# Mutating an antibody Fv against a Chloroflexota protein

The target is a virulence factor domain-containing protein from a Chloroflexota bacterium.

Target (residues unprefixed): MTTYQMLTWHGIPTGVKAKDEHGEARQNLPIRFQAAVDAVATAVGHTETTAYLAGWQWSEPAERDGSAEEVARAVADELVAEYSPERIKALRHEIEQRLRVDADH

Starting antibody (heavy chain H:, light chain L:, each numbered sequentially): VH: QVQLQQSGPGLVKPSQTLSLTCAISGDSIDSEDYSWNWIRQSPSRGLEWLGRIAFLFGQYNDYALSVKSRITINPDTSKNQFSLQLNSVTPEDTAVYYCARQTMSYTKYIDIWGQGTLVTVSS VL: DIQMTQSPSSLSASVGDRVTITCRASQTLSRRFAWYQQKPGKAPKLLIYAISKLYSGVPSRFSGSGSGTDFTLTISSLQPEDFATYYCQQSALYTTFGQGTKVEIK

Folding the sequences together gives this model.
Amino acid sequence: MTTYQMLTWHGIPTGVKAKDEHGEARQNLPIRFQAAVDAVATAVGHTETTAYLAGWQWSEPAERDGSAEEVARAVADELVAEYSPERIKALRHEIEQRLRVDADH
Amino acid sequence: QVQLQQSGPGLVKPSQTLSLTCAISGDSIDSEDYSWNWIRQSPSRGLEWLGRIAFLFGQYNDYALSVKSRITINPDTSKNQFSLQLNSVTPEDTAVYYCARQTMSYTKYIDIWGQGTLVTVSS
Amino acid sequence: DIQMTQSPSSLSASVGDRVTITCRASQTLSRRFAWYQQKPGKAPKLLIYAISKLYSGVPSRFSGSGSGTDFTLTISSLQPEDFATYYCQQSALYTTFGQGTKVEIK
Repeated sequence: MTTYQMLTWHGIPTGVKAKDEHGEARQNLPIRFQAAVDAVATAVGHTETTAYLAGWQWSEPAERDGSAEEVARAVADELVAEYSPERIKALRHEIEQRLRVDADH
Repeated sequence: QVQLQQSGPGLVKPSQTLSLTCAISGDSIDSEDYSWNWIRQSPSRGLEWLGRIAFLFGQYNDYALSVKSRITINPDTSKNQFSLQLNSVTPEDTAVYYCARQTMSYTKYIDIWGQGTLVTVSS
Repeated sequence: DIQMTQSPSSLSASVGDRVTITCRASQTLSRRFAWYQQKPGKAPKLLIYAISKLYSGVPSRFSGSGSGTDFTLTISSLQPEDFATYYCQQSALYTTFGQGTKVEIK
């Protein structure tokens, strides 16, 4: 049994970590995911060190059969397939709206 | 097994600085999975979160608004410890102080607490 | 700035009773909501996180529910070791706690 988590910035995934009895494996998503983080951070003014860093979180742990390396790769591939450029653009818009509303309050 | 062990003086005079230390065993202070927090408890205010330090993608602090002008939380990575400094204390700062570990996951629950240190602010 | 108000502030109950404690938030909360138990002279102990998820090692007689602004901790059959003070907690940007509910022997 392997546990895995996604690394996210306000819900935008950028990587996967997986852990089994032998250790930990990590898989980065393609650069377009980090680029989406950077675009949102710039758009909402979260480029100051504390505001930017506070956006990073781990997803809740989930379990999957396989080695840590196999699971990290498989989950990353699934995320890449799920998040088309169109889906990322929609996600960016949703996050920008949410963060601007929170900032006004 | 992760444990948090607190140390520091239990008596501080008004206008001085309250200083406490929390030693971490069984985990690393620079873990990406957790933040390290100070929480206090008094009869008049109950449980009150003061602030945290975290290390996911870089070191940063969050402080409660009520104490933001007076509080500092610093790491000492060589000793695997973190500290609380609260300046310009008054008798209203008398409380049991706890350090605590909080997850950096979406649910942000607190699972490990130090033993608590009663700090009395009195002349 | 989210305020958390617990009800009641204290209650008396007997072993075997069903106990219900409520927590009301000043605004709608996410799933970053937890319940803690504290016995005299000890640090708080996590019971329930994410509104309704039982923390490892916590007896199944404890349950949590709620949404929006209203949350409930239930003890289905009170045991002698359950006499304690219970706190709700939210962890959005800041962390805040309720005032606590003391459960005493009747």

All structures and binding effects here are computed, not measured.

## H:Glu32→Asp + H:Phe57→Tyr

H:Glu32 forms a salt bridge with Arg26 and contacts Trp58, while H:Phe57 rests against Trp56. Which way do these mutations shift predicted affinity?

Upward, and the variant becomes the running best. H:Asp32 adds a salt bridge to Lys17. H:Tyr57 adds a hydrogen bond to Gln34 and contacts with Tyr52 and Leu53. Either mutation could explain the gain.

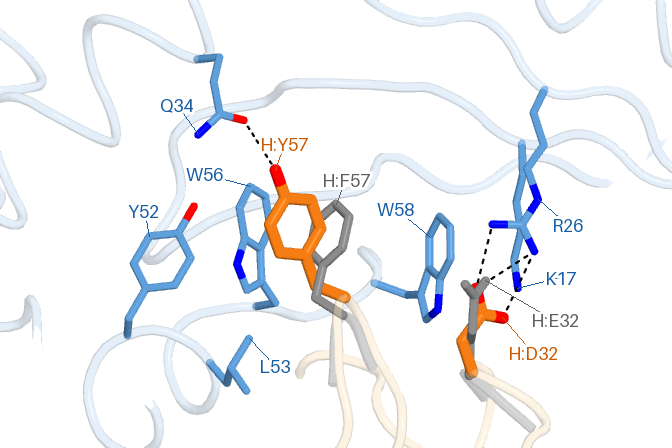
H:Glu32→Asp + H:Phe57→Tyr near Lys17, Arg26, Gln34 and Trp56, with old side chains gray, new ones orange and target residues blue. Dashes in these pictures mark polar contacts in a single prediction; the description keeps to bonds found in a majority of the models.

## H:Tyr60→Lys + H:Tyr106→Leu + L:Arg32→Phe

H:Tyr60 touches Leu53 and Ala54, H:Tyr106 contacts Thr8 and Gln57 through Glu60, and L:Arg32 hydrogen-bonds to Gln57. Might this variant bind more poorly?

Yes, much poorer binding is expected. No reliable pose emerges, so contacts cannot explain the loss.

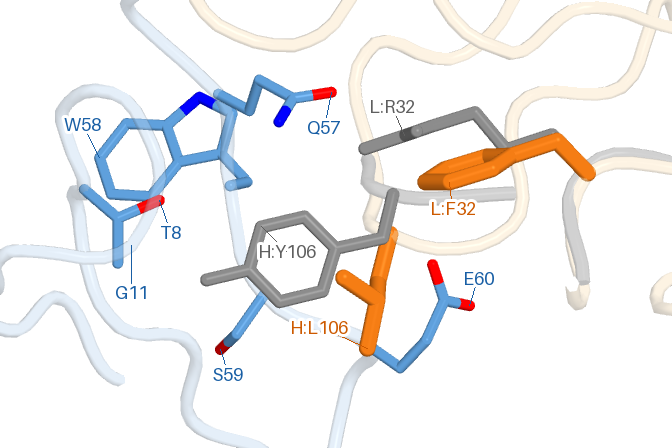
H:Tyr106→Leu + L:Arg32→Phe, overlaid on the earlier pose near Thr8, Gln57 and Trp58.

## H:Leu56→Phe + H:Tyr57→Gly + H:Gly58→Asn

In CDR-H2, H:Leu56 meets Leu7 and Trp56 through Trp58, H:Tyr57 bonds to Gln34, and H:Gly58 grazes Leu53. Do these mutations make the binder less effective?

Yes, far less, by prediction. The pose shifts: H:Phe56 meets Leu53 and Trp56, but the other two make no lasting contact. Losing the tyrosine ring plausibly contributes.

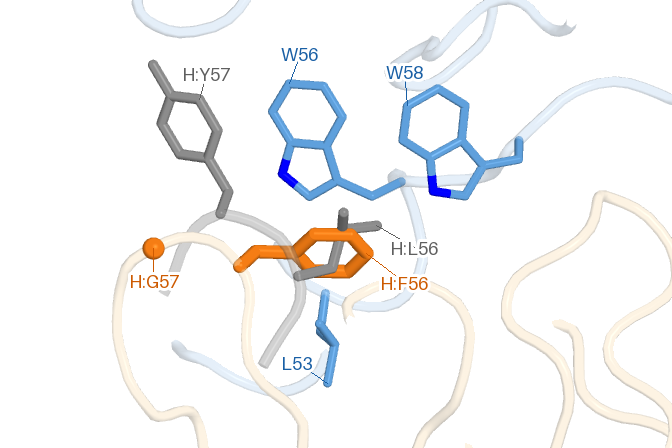
H:Leu56→Phe + H:Tyr57→Gly near Leu53 and Trp56, with the old binder overlaid on the new pose.

## H:Ser105→Thr

H:Ser105, in CDR-H3, hydrogen-bonds to Glu60. Does the variant hold onto the target as well as before?

Yes, about as well in the model, and the running best keeps serine. Threonine's hydroxyl makes the same bond, and its extra methyl group apparently adds little.

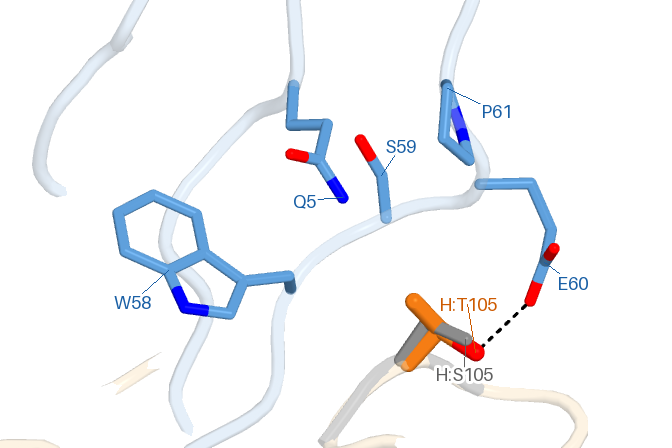
H:Ser105→Thr beside Trp58, Ser59 and Glu60.

## H:Tyr57→Phe

H:Tyr57 hydrogen-bonds to Gln34 and lies against Tyr52, Leu53 and Trp56. Does removing its hydroxyl tighten or loosen the modelled complex?

It loosens it. Phenylalanine keeps the packing but loses the Gln34 bond, suggesting that the hydroxyl itself is useful.

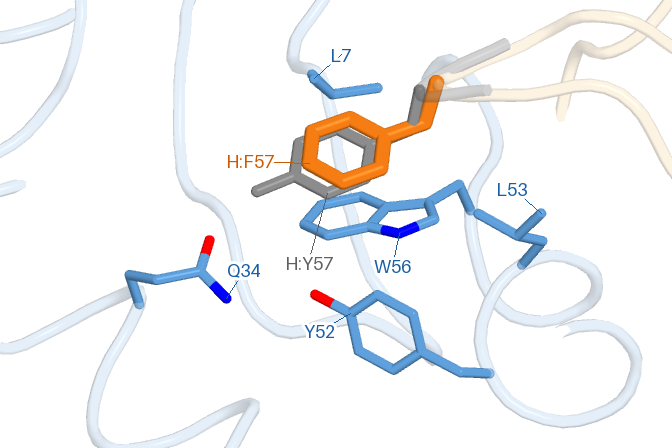
H:Tyr57→Phe among Gln34, Tyr52, Leu53 and Trp56.

## H:Thr107→Arg

H:Thr107, in CDR-H3, hydrogen-bonds to Glu60 through both backbone and side chain. In which direction does arginine move affinity?

Downward; affinity is predicted to drop. A salt bridge to Glu60 replaces the side-chain hydrogen bond, but perhaps does not repay the cost of immobilizing a long side chain and stripping away its water.

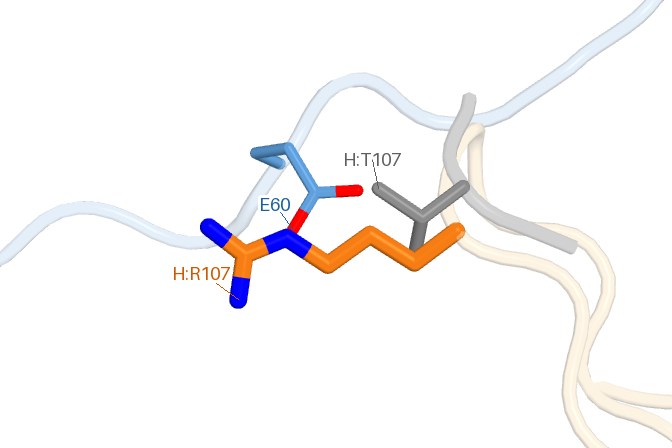
H:Thr107→Arg beside Glu60.

## H:Asp32→Leu + H:Asp33→Phe + H:Tyr57→Trp

Both CDR-H1 aspartates pair with Lys17, H:Asp32 also pairs with Arg26, and H:Tyr57 bonds to Gln34. Should we expect poorer binding?

Yes, far poorer binding is predicted. The antibody docks differently, with H:Leu32 brushing Leu53, H:Phe33 on Thr49 and Leu53, and H:Trp57 along Trp56 through Trp58. Hydrophobic replacements cannot keep the salt bridges, which probably contributes.

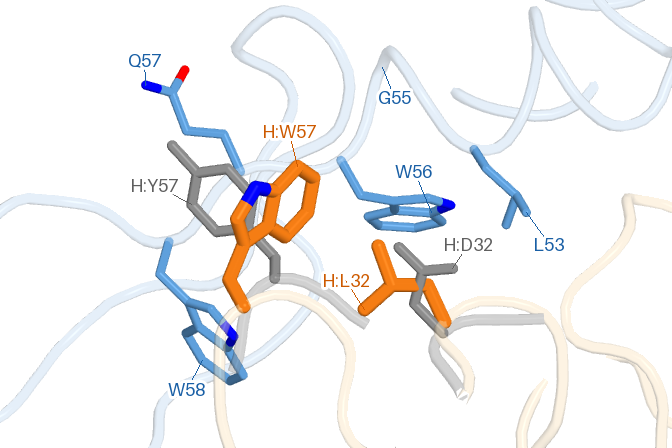
H:Asp32→Leu + H:Tyr57→Trp near Leu53, Trp56 and Trp58, with the old binder overlaid on the new pose.

## H:Leu56→Met + H:Tyr57→Glu

H:Leu56 and H:Tyr57 together cover Leu7, Tyr52, Leu53 and Trp56. Does replacing them render the binder less effective?

Yes, computed binding is much weaker. In a shifted pose, H:Met56 reaches Leu7, Leu53 and Trp56, while H:Glu57 retains only Trp56. A carboxylate likely suits this largely nonpolar patch poorly.

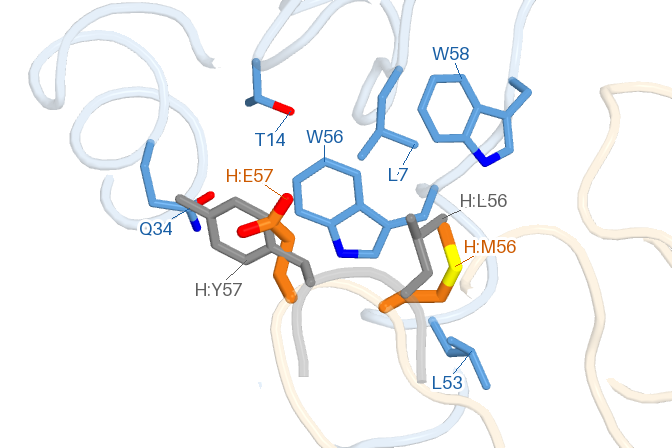
H:Leu56→Met + H:Tyr57→Glu near Leu7, Leu53 and Trp56, with the old binder overlaid on the new pose.

## H:Tyr57→Ser + H:Ser105→Asn

H:Tyr57 bonds to Gln34 and leans on Trp56, while H:Ser105 bonds to Glu60. Does this variant hold on as well as the running best?

No, its predicted hold is far weaker. The model settles on no dependable pose, so the lost aromatic packing is only a possible cause.

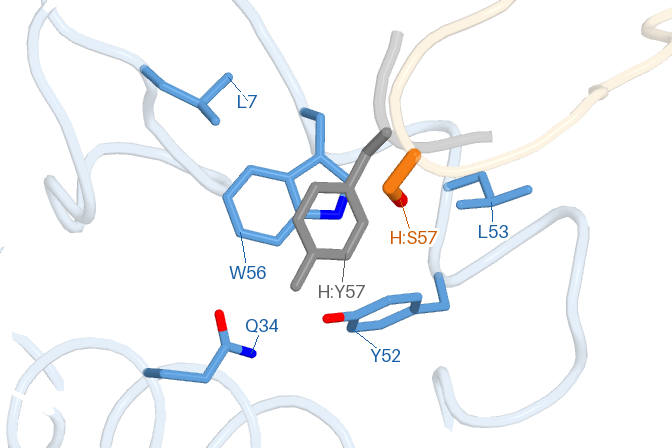
H:Tyr57→Ser, overlaid on the earlier pose near Gln34, Tyr52 and Trp56.

## H:Tyr60→Val + H:Ser105→Asp

H:Tyr60 sits on the helical residues Leu53 and Ala54, and H:Ser105 bonds to Glu60. Do these mutations tighten or loosen the modelled complex?

They loosen it greatly. The pose shifts, putting H:Val60 against Thr49 and Leu53, and H:Asp105 against Trp58 without the Glu60 bond. Repulsion between the two acids may contribute, though the mutations' effects cannot be separated.

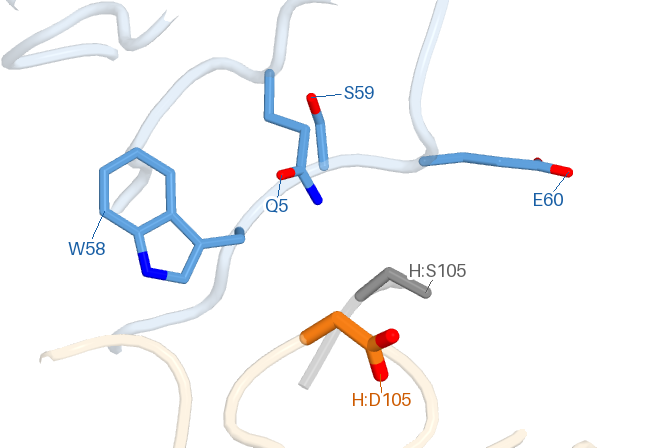
H:Ser105→Asp near Trp58, Ser59 and Glu60.

## H:Asp32→Ser

H:Asp32 forms salt bridges with Lys17 and Arg26 and contacts Trp58. Which way does serine shift affinity?

Upward; predicted affinity rises, making this the running best. H:Ser32 hydrogen-bonds to Arg26 and keeps the backbone bond to Trp58. As the pose shifts, H:Asp33 gains Arg26, H:Ala54 gains Leu53 and H:Tyr57 gains Leu7, although H:Leu56 retains only Trp56. The small polar residue may let its neighbours settle more favorably.

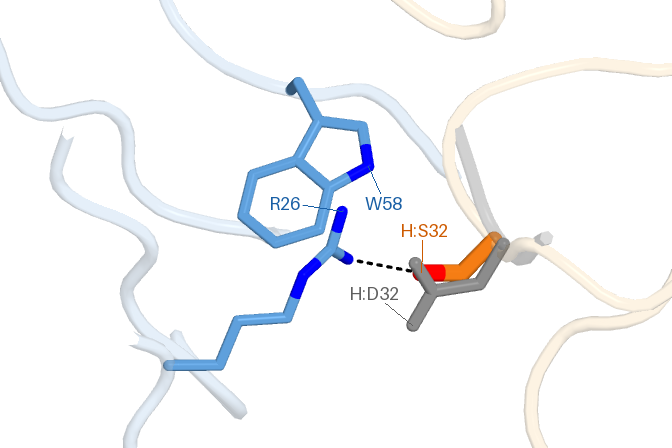
H:Asp32→Ser near Arg26 and Trp58, with the old binder overlaid on the new pose.

## H:Ser32→Ile

H:Ser32 hydrogen-bonds to Arg26 and, through its backbone, Trp58. Might the isoleucine variant bind more poorly?

Yes, poorer binding is expected. The antibody adopts another pose, where H:Ile32 merely skims Leu53. This bulkier side chain cannot hydrogen-bond to Arg26, which may explain the change.

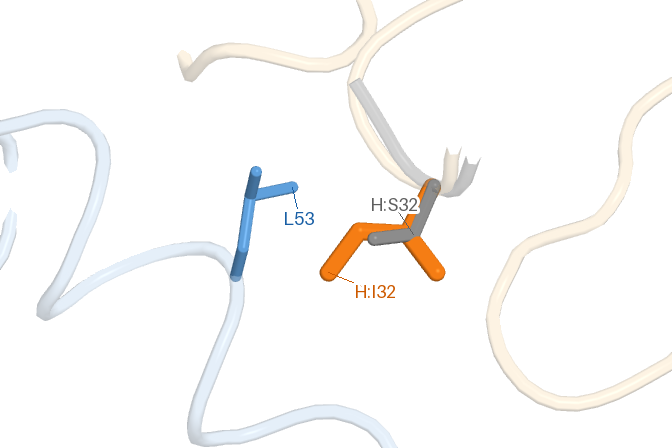
H:Ser32→Ile near Leu53, with the old binder overlaid on the new pose.

## H:Leu56→Ala + H:Tyr60→Phe + H:Ser105→Val

H:Leu56 touches Trp56, H:Tyr60 touches Tyr52 and Leu53, and H:Ser105 now only grazes Gln57 and Trp58. Do these mutations make binding less effective?

Yes, predicted binding is far weaker. Alanine may be too short to cover Trp56, but with no trustworthy pose, the cause remains open.

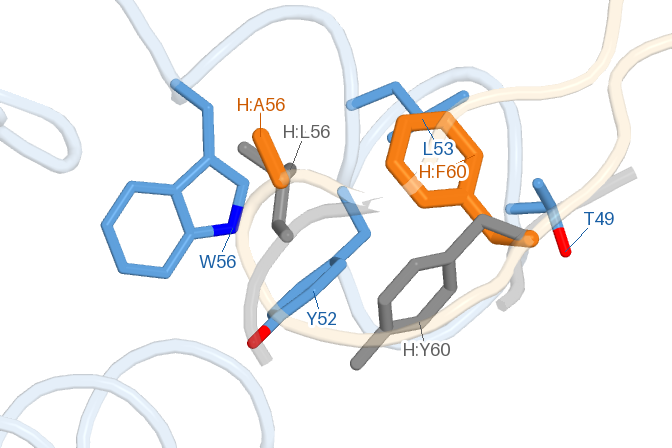
H:Leu56→Ala + H:Tyr60→Phe, overlaid on the earlier pose near Tyr52, Leu53 and Trp56.

## H:Leu56→Ile + H:Tyr60→His + H:Tyr106→Ala

H:Leu56 touches Trp56, H:Tyr60 touches Tyr52 and Leu53, and H:Tyr106 runs along Gln57 through Glu60, bonding to Trp58 and Glu60. Does this variant still hold on as well?

Yes, and even better in the prediction, so it becomes the running best. H:Ile56 adds Leu7, H:His60 keeps both helix contacts, and H:Ala106 scarcely reaches the target. Added packing, including H:Lys108 on Ala54, may outweigh the lost bonds, but no single mutation can be credited.

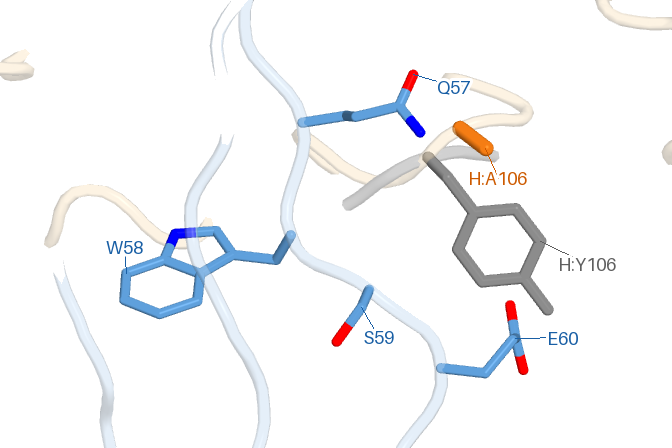
H:Tyr106→Ala beside Gln57, Trp58, Ser59 and Glu60.

## H:Ser31→Gln + H:Ile56→Trp

H:Ser31 lightly brushes Arg26, while H:Ile56 nestles against Leu7 and Trp56. Do these mutations tighten or loosen the computed complex?

They loosen it severely, leaving no convincing pose. Tryptophan may be too bulky here, though no contacts confirm this.

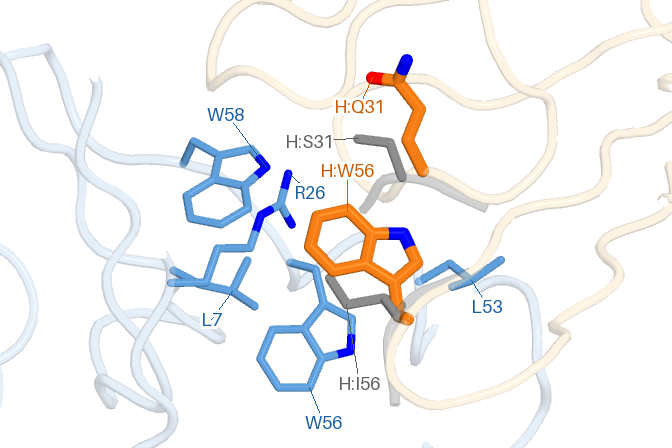
H:Ser31→Gln + H:Ile56→Trp near Leu7, Arg26 and Trp56.

## H:Tyr57→Asp + H:Asn61→Ser

H:Tyr57 now hydrogen-bonds to Thr14 and touches Leu7, Gln34 and Trp56, while H:Asn61 grazes Thr49. In which direction does affinity move?

Downward; predicted affinity drops. H:Ser61 still just grazes Thr49. H:Asp57 bonds to Gln34 and Tyr52 but loses Leu7 and Thr14 and approaches Asp38, so lost packing and charge repulsion are likely causes.

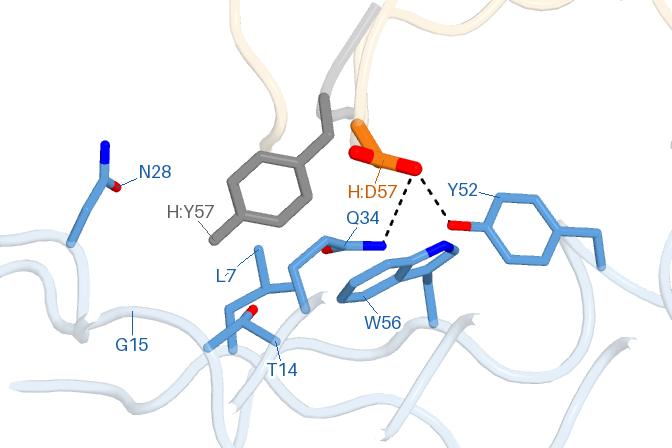
H:Tyr57→Asp among Thr14, Gln34, Tyr52 and Trp56.

## What does this target want from a binder?

The overall best carries H:Glu32→Ser + H:Leu56→Ile + H:Phe57→Tyr + H:Tyr60→His + H:Tyr106→Ala. It is predicted to bind far better than the starting antibody, with a confidently modelled interface.

Its sequence: VH: QVQLQQSGPGLVKPSQTLSLTCAISGDSIDSSDYSWNWIRQSPSRGLEWLGRIAFIYGQHNDYALSVKSRITINPDTSKNQFSLQLNSVTPEDTAVYYCARQTMSATKYIDIWGQGTLVTVSS VL: DIQMTQSPSSLSASVGDRVTITCRASQTLSRRFAWYQQKPGKAPKLLIYAISKLYSGVPSRFSGSGSGTDFTLTISSLQPEDFATYYCQQSALYTTFGQGTKVEIK

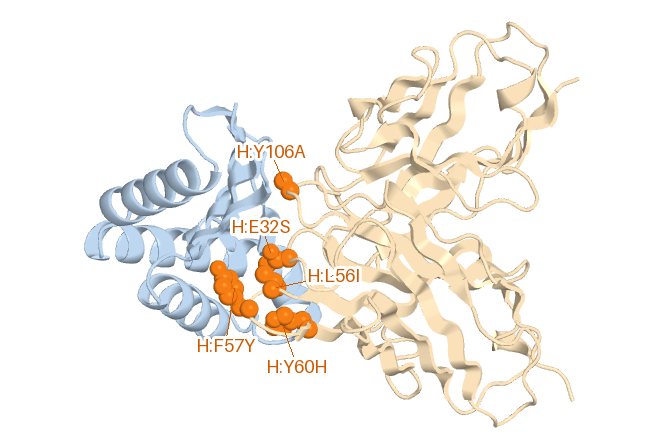
The whole final complex, with the target pale blue, the binder pale orange and side chains that differ from the start as orange spheres.

The predictions favor CDR-H2 covering the patch formed by Leu7, Tyr52, Leu53 and Trp56. Tyrosine at H:57 has the clearest support, offering a ring for packing and a hydroxyl for Gln34 or Thr14. A medium aliphatic residue at H:56 and a ring such as histidine or tyrosine at H:60 also appear suitable, though that evidence comes from combined mutations.

At the basic patch of Lys17 and Arg26, the predictions favor small, polar serine at H:32, with H:Asp33 supplying the salt bridges. In CDR-H3, H:Met104 pairs backbone to backbone with Trp58, and H:Lys108 contacts Ala54 and Trp56. Serine and threonine fare alike at H:105, threonine beats arginine at H:107, and H:106 can be small, at least alongside H:Ile56 and H:His60.

The predictions argue against hydrophobic residues at H:32 and acidic or tiny ones at H:57, and more tentatively against very small or aromatic residues at H:56 and an acid facing Glu60. An extra salt bridge does not by itself promise stronger predicted binding.